# Side-chain preferences of a nanobody against a helix-turn-helix transcriptional regulator

The surface that the nanobody covered on its target, a helix-turn-helix transcriptional regulator, was formed by two helical stretches and their adjoining loops. Small nonpolar side chains lay between the helices, with several glutamates, a lysine and an arginine around them. All structures and binding changes described here were predicted by computation, and none was observed experimentally.

Target sequence: MPIIVDIDVMLAKRKMPVGVLAEKVGITPANLAVLKNGRAKAVRFTTLEALCEVLECQPGDLLRWESADRSHTATPSAGGPHPAVPSTQPTPLES

Starting nanobody sequence: DVQLQASGGGSVQAGGSLRLSCVASQNILNFFLMGWYRQVPGSQRERVALISNKRTSYAGSVEGRFTISRDNAKNSIYLQMNNLKPEDSAVYYCRAWGDDSYWGQGTQVTVSS

In silico complex, binder last:
């Protein structure tokens, strides 16, 4: 489970239905569902920016990385030795 | 290259109205989201209004007084600002999201009491 998408966490914090998010950002509900459920192969930075604007959050609130050895919990101040920088490819969503 | 040209700013007395325009150098159907932001000196730019092909959204401070709209034929978005208050005085910027995100040049709005 390499990259985890936490859009549902932010939707709960903002008390925002997923359909409203799709409409406010200007992406289809199907495309948002693919991203939200962790099935997207890529996300455009402009889509990520727009999500952050509408949800009033940072990219790190929407994306995190977990290795097989360290999954389960949020990766808080427990002193992770390696900065796991999420790497998004600059490719459009594939159809 | 995408260019966004904002215009329509000016001076108006409190309670008055202004209409801002933002013209894009390309077809605005290429953008999935556009919007207006404003900046008061010494502060960060704040979101005022956003428009997609499905929905508009507004900052709470302007809801009910400002209306964002889009005209695809003119490659433009607009901000109709009614019942203006001195606290609406700012430089207003338009923004668009597509393959990249883009900012327009600002247009000054000054509301005197």
């Amino acid at each position: 489970m390499p990259i985890i998408v936490d859009i549902d966490v932010m939707l709960a914090k903002r008390k925002m239905p997923v359909g409203v998010l799709a409409e406010k950002v200007g992406i289809t509900p199907a495309n948002l569902a693919v991203l939200k459920n962790g099935r997207a192969k890529a996300v455009r930075f402009t889509t990520l920016e727009a999500l952050c604007e509408v949800l009033e959050c940072q990219p790190g609130d929407l994306l995190r990385w977990e290795s097989a050895d360290r999954s389960h919990t949020a990766t808080p101040s427990a002193g992770g030795p390696h900065p796991a920088v999420p790497s998004t490819q600059p490719t459009p969503l594939e159809s | 290259d995408v260019q966004l040209q904002a215009s329509g700013g000016g001076s108006v007395q409190a309670g008055g109205s202004l209409r801002l325009s933002c013209v894009a150098s390309q077809n605005i159907l290429n953008f999935f989201l556009m919007g207006w932001y404003r900046q008061v000196p010494g502060s960060q730019r704040e979101r005022v209004a956003l428009i997609s092909n499905k929905r508009t959204s507004y900052a709470g401070s302007v809801e009910g007084r400002f209306t964002i709209s889009r005209d695809n034929a003119k490659n433009s978005i607009y901000l109709q600002m009614n019942n203006l208050k001195p606290e609406d005085s700012a430089v207003y910027y338009c923004r668009a999201w597509g393959d990249d995100s883009y900012w327009g040049q600002g247009t000054q709005v000054t509301v005197s009491s």

Residues are numbered sequentially along each chain, without an antibody numbering scheme. The nanobody's first binding loop, CDR1, lay over target Val25, Thr46 and Ala50, while CDR2 met Val20, Glu23 and Lys24. CDR3 and the framework ran along the target from Arg44 to Glu56. Each mutant was built on the best design available at the time, called the baseline, and compared with it.

## CDR1 and CDR3 around Ala50 and Arg44

The first mutant, L33N, replaced a CDR1 leucine that rested against target Val25 and Ala50. As I read the prediction, this was a large loss for binding, and the starting design remained the baseline. The mutant could not be placed reliably on the target. Asparagine is close to leucine in size, but its amide needs hydrogen-bond partners, which valine and alanine side chains could not have supplied.

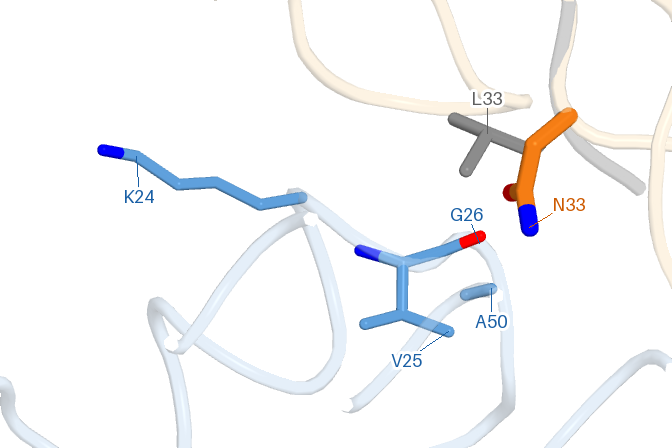
L33N laid onto the earlier design's pose near target Val25 and Ala50, with the old side chain in gray, the new one in orange and target residues in blue. Throughout, dashed lines are the polar contacts of just the one model drawn; some don't hold up in repeat predictions, and the text doesn't count them.

D99H changed a CDR3 aspartate that formed a salt bridge with target Arg44. When modelled, it appeared to impair binding severely, and it was not kept. No dependable pose emerged. Histidine removed the negative charge that complemented the arginine and added a bulkier ring, and either change may have been responsible.

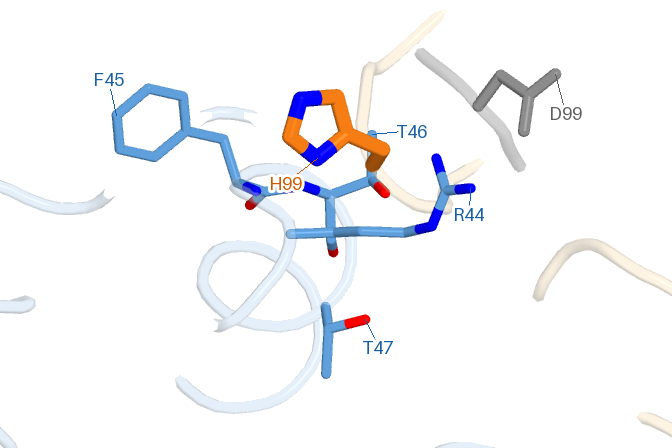
D99H laid onto the earlier design's pose, beside target Arg44, Thr46 and Thr47.

F32Y added a hydroxyl to the CDR1 phenylalanine that lay against target Val25, Thr46 and Ala50. The computed verdict was much weaker binding than the baseline, and the substitution was dropped. With no well-defined complex to inspect, I could only infer that the site lacked room for the hydroxyl or a partner to compensate for burying it.

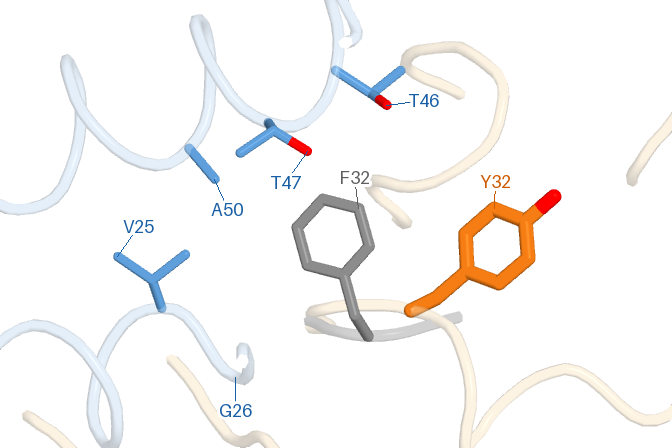
F32Y laid onto the earlier design's pose, among target Val25, Thr46, Thr47 and Ala50.

L33F put an aromatic ring in place of the leucine touching target Val25 and Ala50. It was predicted to weaken binding greatly, so the leucine stayed. The mutant's position on the target was again uncertain. Taken with L33N, this suggested that nonpolar character alone was insufficient, and that the site also favored leucine's size and branched shape.

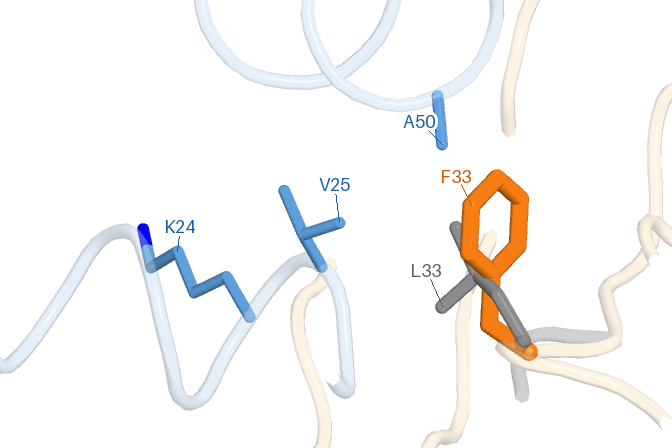
L33F laid onto the earlier design's pose, near target Lys24, Val25 and Ala50.

## CDR2 at Glu23 and Lys24

R55Q altered a CDR2 arginine that lay along target Val20, Glu23 and Lys24 and formed a salt bridge with Glu23. This variant was expected to bind about as tightly as the baseline, which it did not replace. Glutamine still touched Glu23 and Lys24, but the salt bridge and the Val20 contact disappeared, as did the contact between binder Ser57 and target Lys24. The ion pair apparently contributed little overall, perhaps because water competed for it or because the nearby lysine offset the attraction.

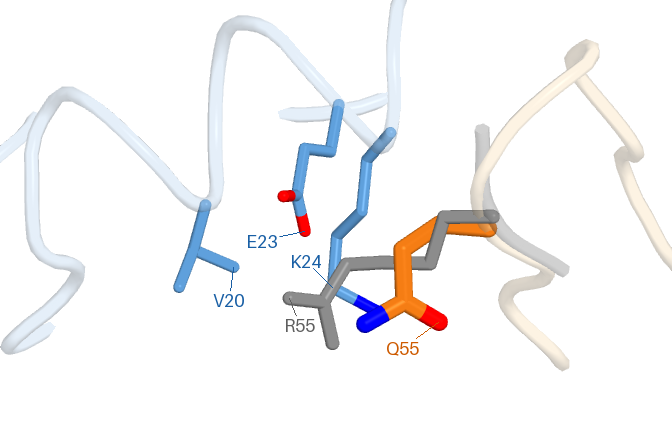
R55Q beside target Val20, Glu23 and Lys24.

R55A cut the same arginine, with its Glu23 salt bridge and its contacts to Val20 and Lys24, back to a methyl group. By my reading of the model it was a gain for binding, and it became the new baseline. Alanine kept the contacts with Glu23 and Lys24. Binder Ser57 again left Lys24, but binder Thr56 now made a backbone hydrogen bond to that residue. Since glutamine had removed the charge without benefit, the likelier explanation was that a short side chain let the loop settle against the helix.

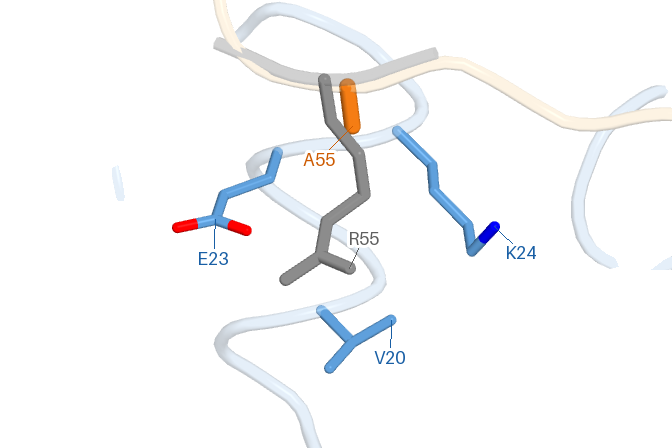
R55A beside target Val20, Glu23 and Lys24.

## CDR1 and CDR3 along Thr46 to Ala50

L33S shortened the CDR1 leucine, which in the new baseline touched only target Ala50. The modelled substitution appeared to damage binding badly and was discarded. It yielded no trustworthy pose. Serine is both small and polar, so it probably left a nonpolar space unfilled. Leucine's modest contact with the target evidently understated its role, which may have included supporting neighboring binder side chains.

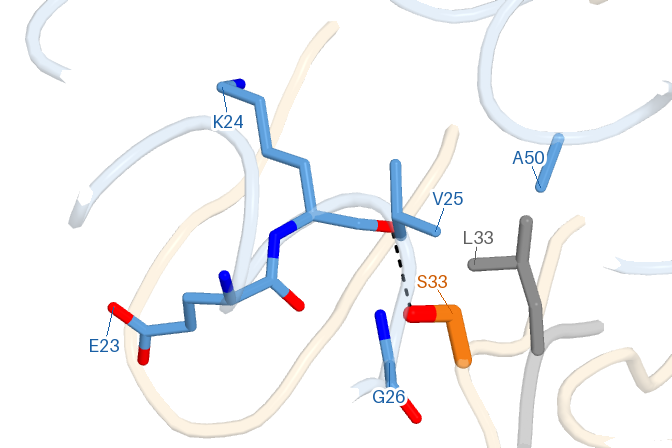
L33S near target Lys24, Val25 and Ala50.

D100Y replaced a CDR3 aspartate that only grazed target Thr46. Binding was computed to improve, and the substitution joined R55A in the baseline. Tyrosine made equally marginal contact with Thr46, so the contacts did not explain the gain. Removing a negative charge near a glutamate-rich surface, or changing the loop's preferred shape, might have helped.

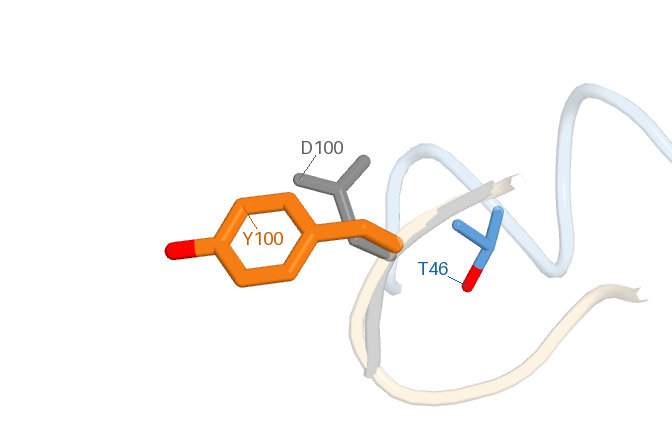
D100Y beside target Thr46.

F32A removed the CDR1 ring, which by then sat against target Thr46, Thr47 and Ala50. It was predicted to weaken binding sharply and was not carried forward. The alanine touched target Gly26 instead, while binder Trp97 gained a contact with Ala50 and lost a hydrogen bond to Glu49. The interface seemed to have shifted around the vacancy, without making up for the surface that the ring had covered.

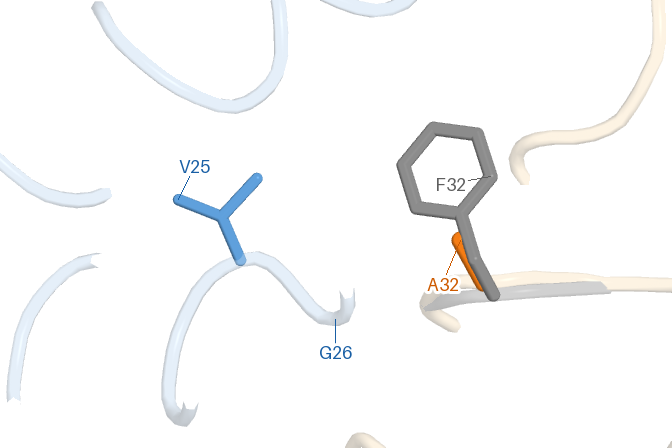
F32A near target Val25 and Gly26, with the old binder laid onto the new pose.

## CDR2 between Lys24 and Val54

A55R restored arginine in place of the CDR2 alanine that touched target Glu23 and Lys24, this time with Tyr100 present in the binder. The variant was expected to bind less tightly than the baseline, so alanine was retained. Arginine recovered the Val20 contact and the Glu23 salt bridge, while the backbone hydrogen bond from binder Thr56 to target Lys24 vanished. This mirrored R55A and supported the inference that the loop's fit mattered more here than charge pairing.

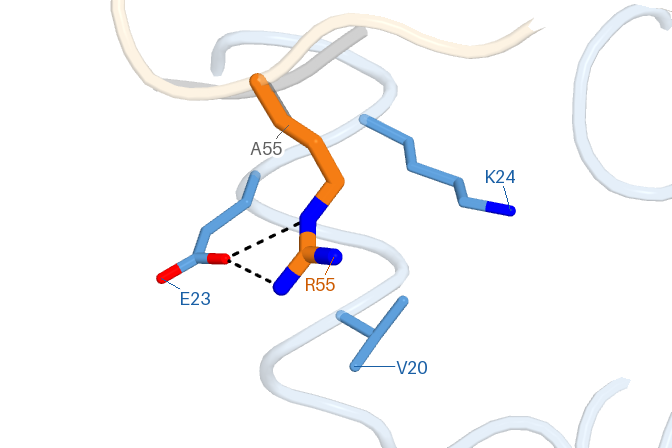
A55R beside target Val20, Glu23 and Lys24.

T56Q changed the CDR2 threonine whose backbone made that hydrogen bond to target Lys24. I read the prediction as essentially neutral for binding, and the baseline stood. Glutamine only brushed Lys24, and the hydrogen bond was no longer present. That bond may therefore have been a sign of how the loop sat with Ala55, more than the source of its advantage.

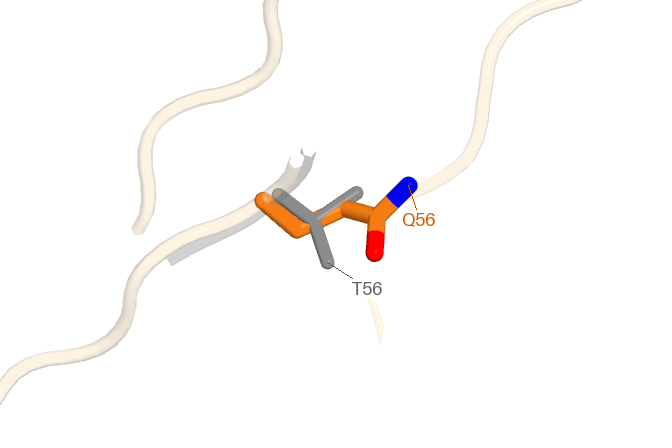
T56Q, with no target residue close enough to be drawn.

L50D introduced a charge at a CDR2 leucine that lay just within reach of target Glu53 and Val54. In the model it appeared to impair binding heavily, and it was set aside. No convincing bound arrangement was found. A carboxylate would plausibly have been repelled by Glu53 and poorly matched to Val54, and the loss of leucine may also have disturbed the binder's own packing.

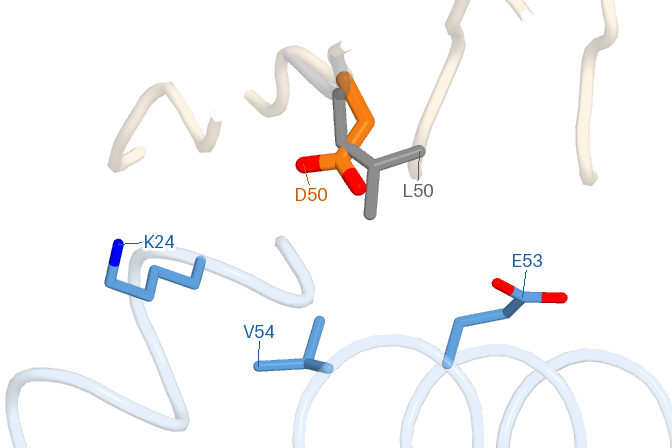
L50D laid onto the earlier design's pose, near target Lys24, Glu53 and Val54.

A55W placed the largest side chain where alanine met target Glu23 and Lys24. The computed result was far weaker binding than the baseline, and the mutant was rejected. Its pose could not be established with confidence. Arginine and glutamine can bend away toward solvent, whereas a rigid indole may have held the loop off the helix.

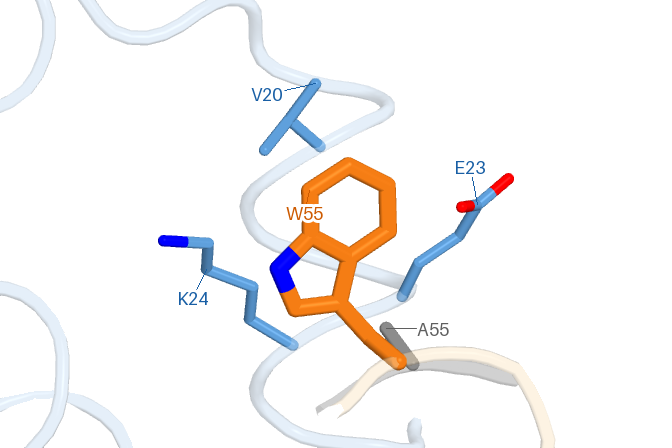
A55W beside target Val20, Glu23 and Lys24.

A55P exchanged the same alanine, next to target Glu23 and Lys24, for proline. It was predicted to weaken binding drastically, and Ala55 remained. This mutant also lacked a reliable pose. Proline is compact, but it restricts the backbone and has no amide hydrogen, so the position probably needed an ordinary backbone as well as little bulk.

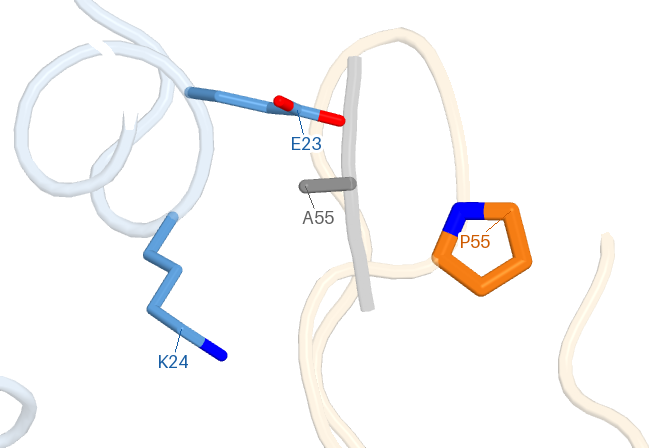
A55P beside target Glu23 and Lys24.

## Around the helix from Thr46 to Val54

W97F reduced a CDR3 tryptophan that touched target Thr46 and Glu49 and hydrogen-bonded to the latter. The variant was expected to bind more tightly than the baseline and took its place, giving R55A+D100Y+W97F. Phenylalanine gave up the hydrogen bond and lay against Glu49 and Ala50, while Arg47 of the binder's framework gained packing against target Glu53. The smaller, wholly nonpolar ring probably fitted better over the alanine, allowing the neighboring framework to sit more snugly.

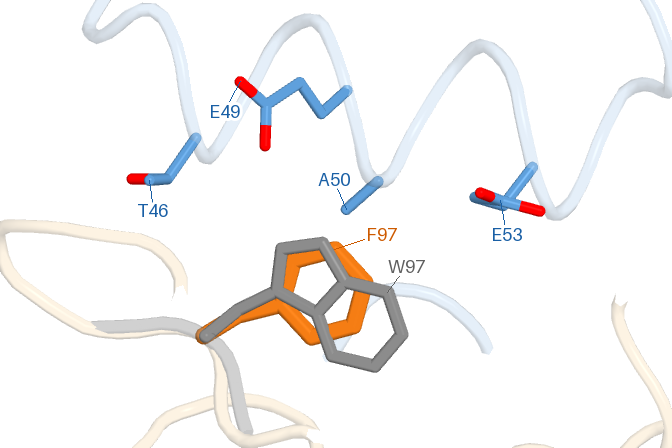
W97F among target Thr46, Glu49, Ala50 and Glu53.

L50Y enlarged the CDR2 leucine at the fringe of target Glu53 and Val54. The prediction amounted, in my view, to a major loss for binding, and the leucine was kept. The model gave no secure placement. As both a short acid and a large aromatic residue had fared badly here, the position seemed to need a medium-sized aliphatic group, despite its slight contact with the target.

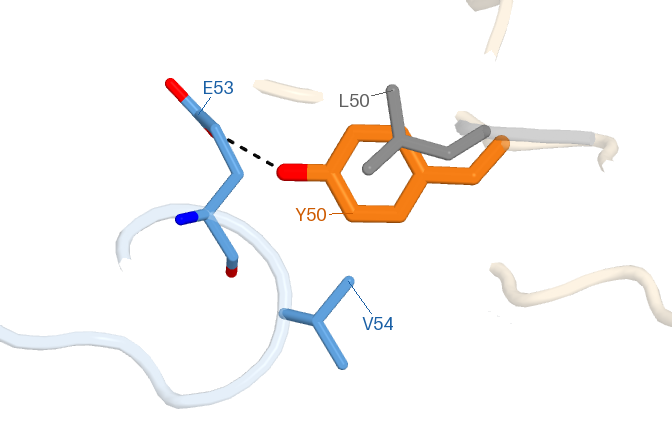
L50Y near target Glu53 and Val54.

G98L added a side chain to the CDR3 glycine whose backbone hydrogen-bonded to target Thr46. As modelled, it appeared to leave binding about the same, and it was not adopted. Leucine kept that bond and made another backbone hydrogen bond, to target Arg44. However, binder Asp99 lost its salt bridge with Arg44, and binder Phe32 lost contact with Val25. These changes may have cancelled out. The result also suggested that a missing salt bridge might not fully account for the earlier effect of D99H.

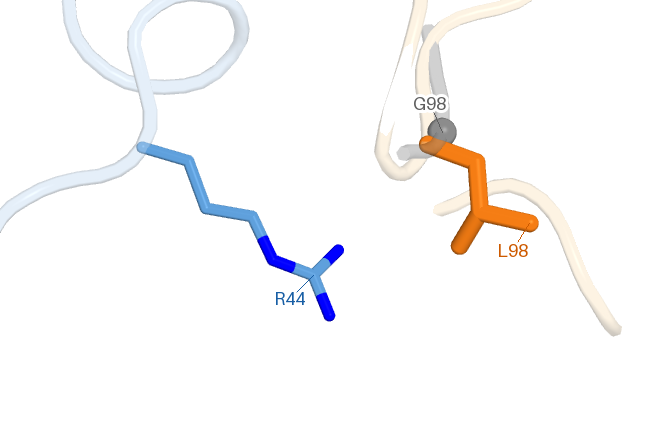
G98L beside target Arg44.

F32H put a smaller, polar ring in place of the CDR1 phenylalanine lying on target Val25, Thr46 and Ala50. Binding was computed to be weaker than the baseline, though the decline was less severe than for F32Y or F32A, and phenylalanine was retained. Histidine hydrogen-bonded to the Val25 backbone and touched Gly26, while binder Leu33 gained contact with Val25. The ring no longer packed against Thr46 and Ala50, and the new polar bond apparently did not compensate.

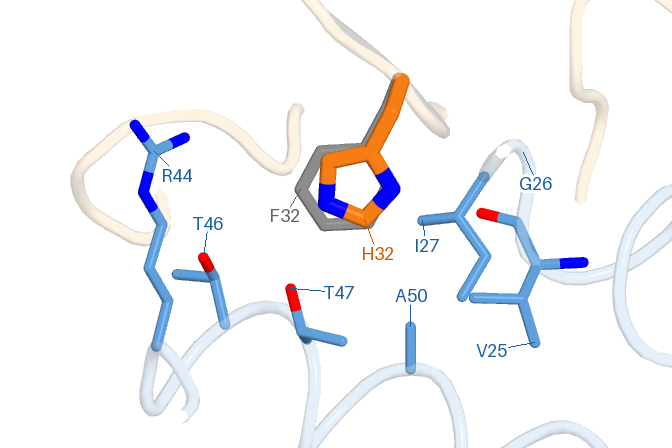
F32H among target Val25, Gly26, Thr46 and Ala50.

## The resulting interface and the target's preferences

The best design overall was R55A+W97F+D100Y. It was predicted to bind far better than the starting nanobody, and its interface was modelled with confidence.

Final nanobody sequence: DVQLQASGGGSVQAGGSLRLSCVASQNILNFFLMGWYRQVPGSQRERVALISNKATSYAGSVEGRFTISRDNAKNSIYLQMNNLKPEDSAVYYCRAFGDYSYWGQGTQVTVSS

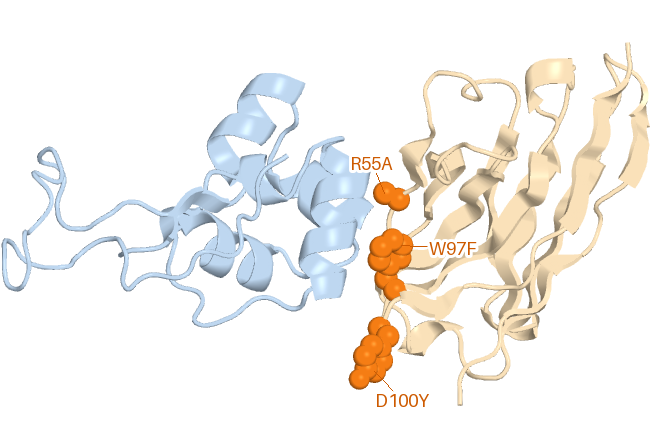
The whole final complex, with the target in pale blue, the binder in pale orange and the side chains changed by R55A, W97F and D100Y as orange spheres.

The predictions favored closely fitted nonpolar side chains over target Val25, Thr46 and Ala50. The binder supplied these through Phe32 and Leu33, neither of which tolerated any replacement tried, and through Phe97, which was preferred to tryptophan. Leu50 likewise appeared worth preserving near target Glu53 and Val54.

Around this center, the final model paired binder Arg95 with target Glu49 and Glu53, and binder Arg47 with Glu53 and Glu56. Binder Tyr37 hydrogen-bonded to Glu53, and Ser52 to the backbone of Glu23, although none of these binder positions was varied. In CDR3, aspartate was favored over histidine at position 99, opposite target Arg44, and the backbone at position 98 bonded to Thr46 with either glycine or leucine. Tyrosine was favored over aspartate at position 100, for reasons that remained unclear.

Against target Glu23 and Lys24, the predictions favored a small alanine at binder position 55, even at the cost of a salt bridge, while position 56 accepted threonine or glutamine. They argued against tryptophan or proline at 55, against charge or added bulk at 50, and against making 32 and 33 more polar or much different in size.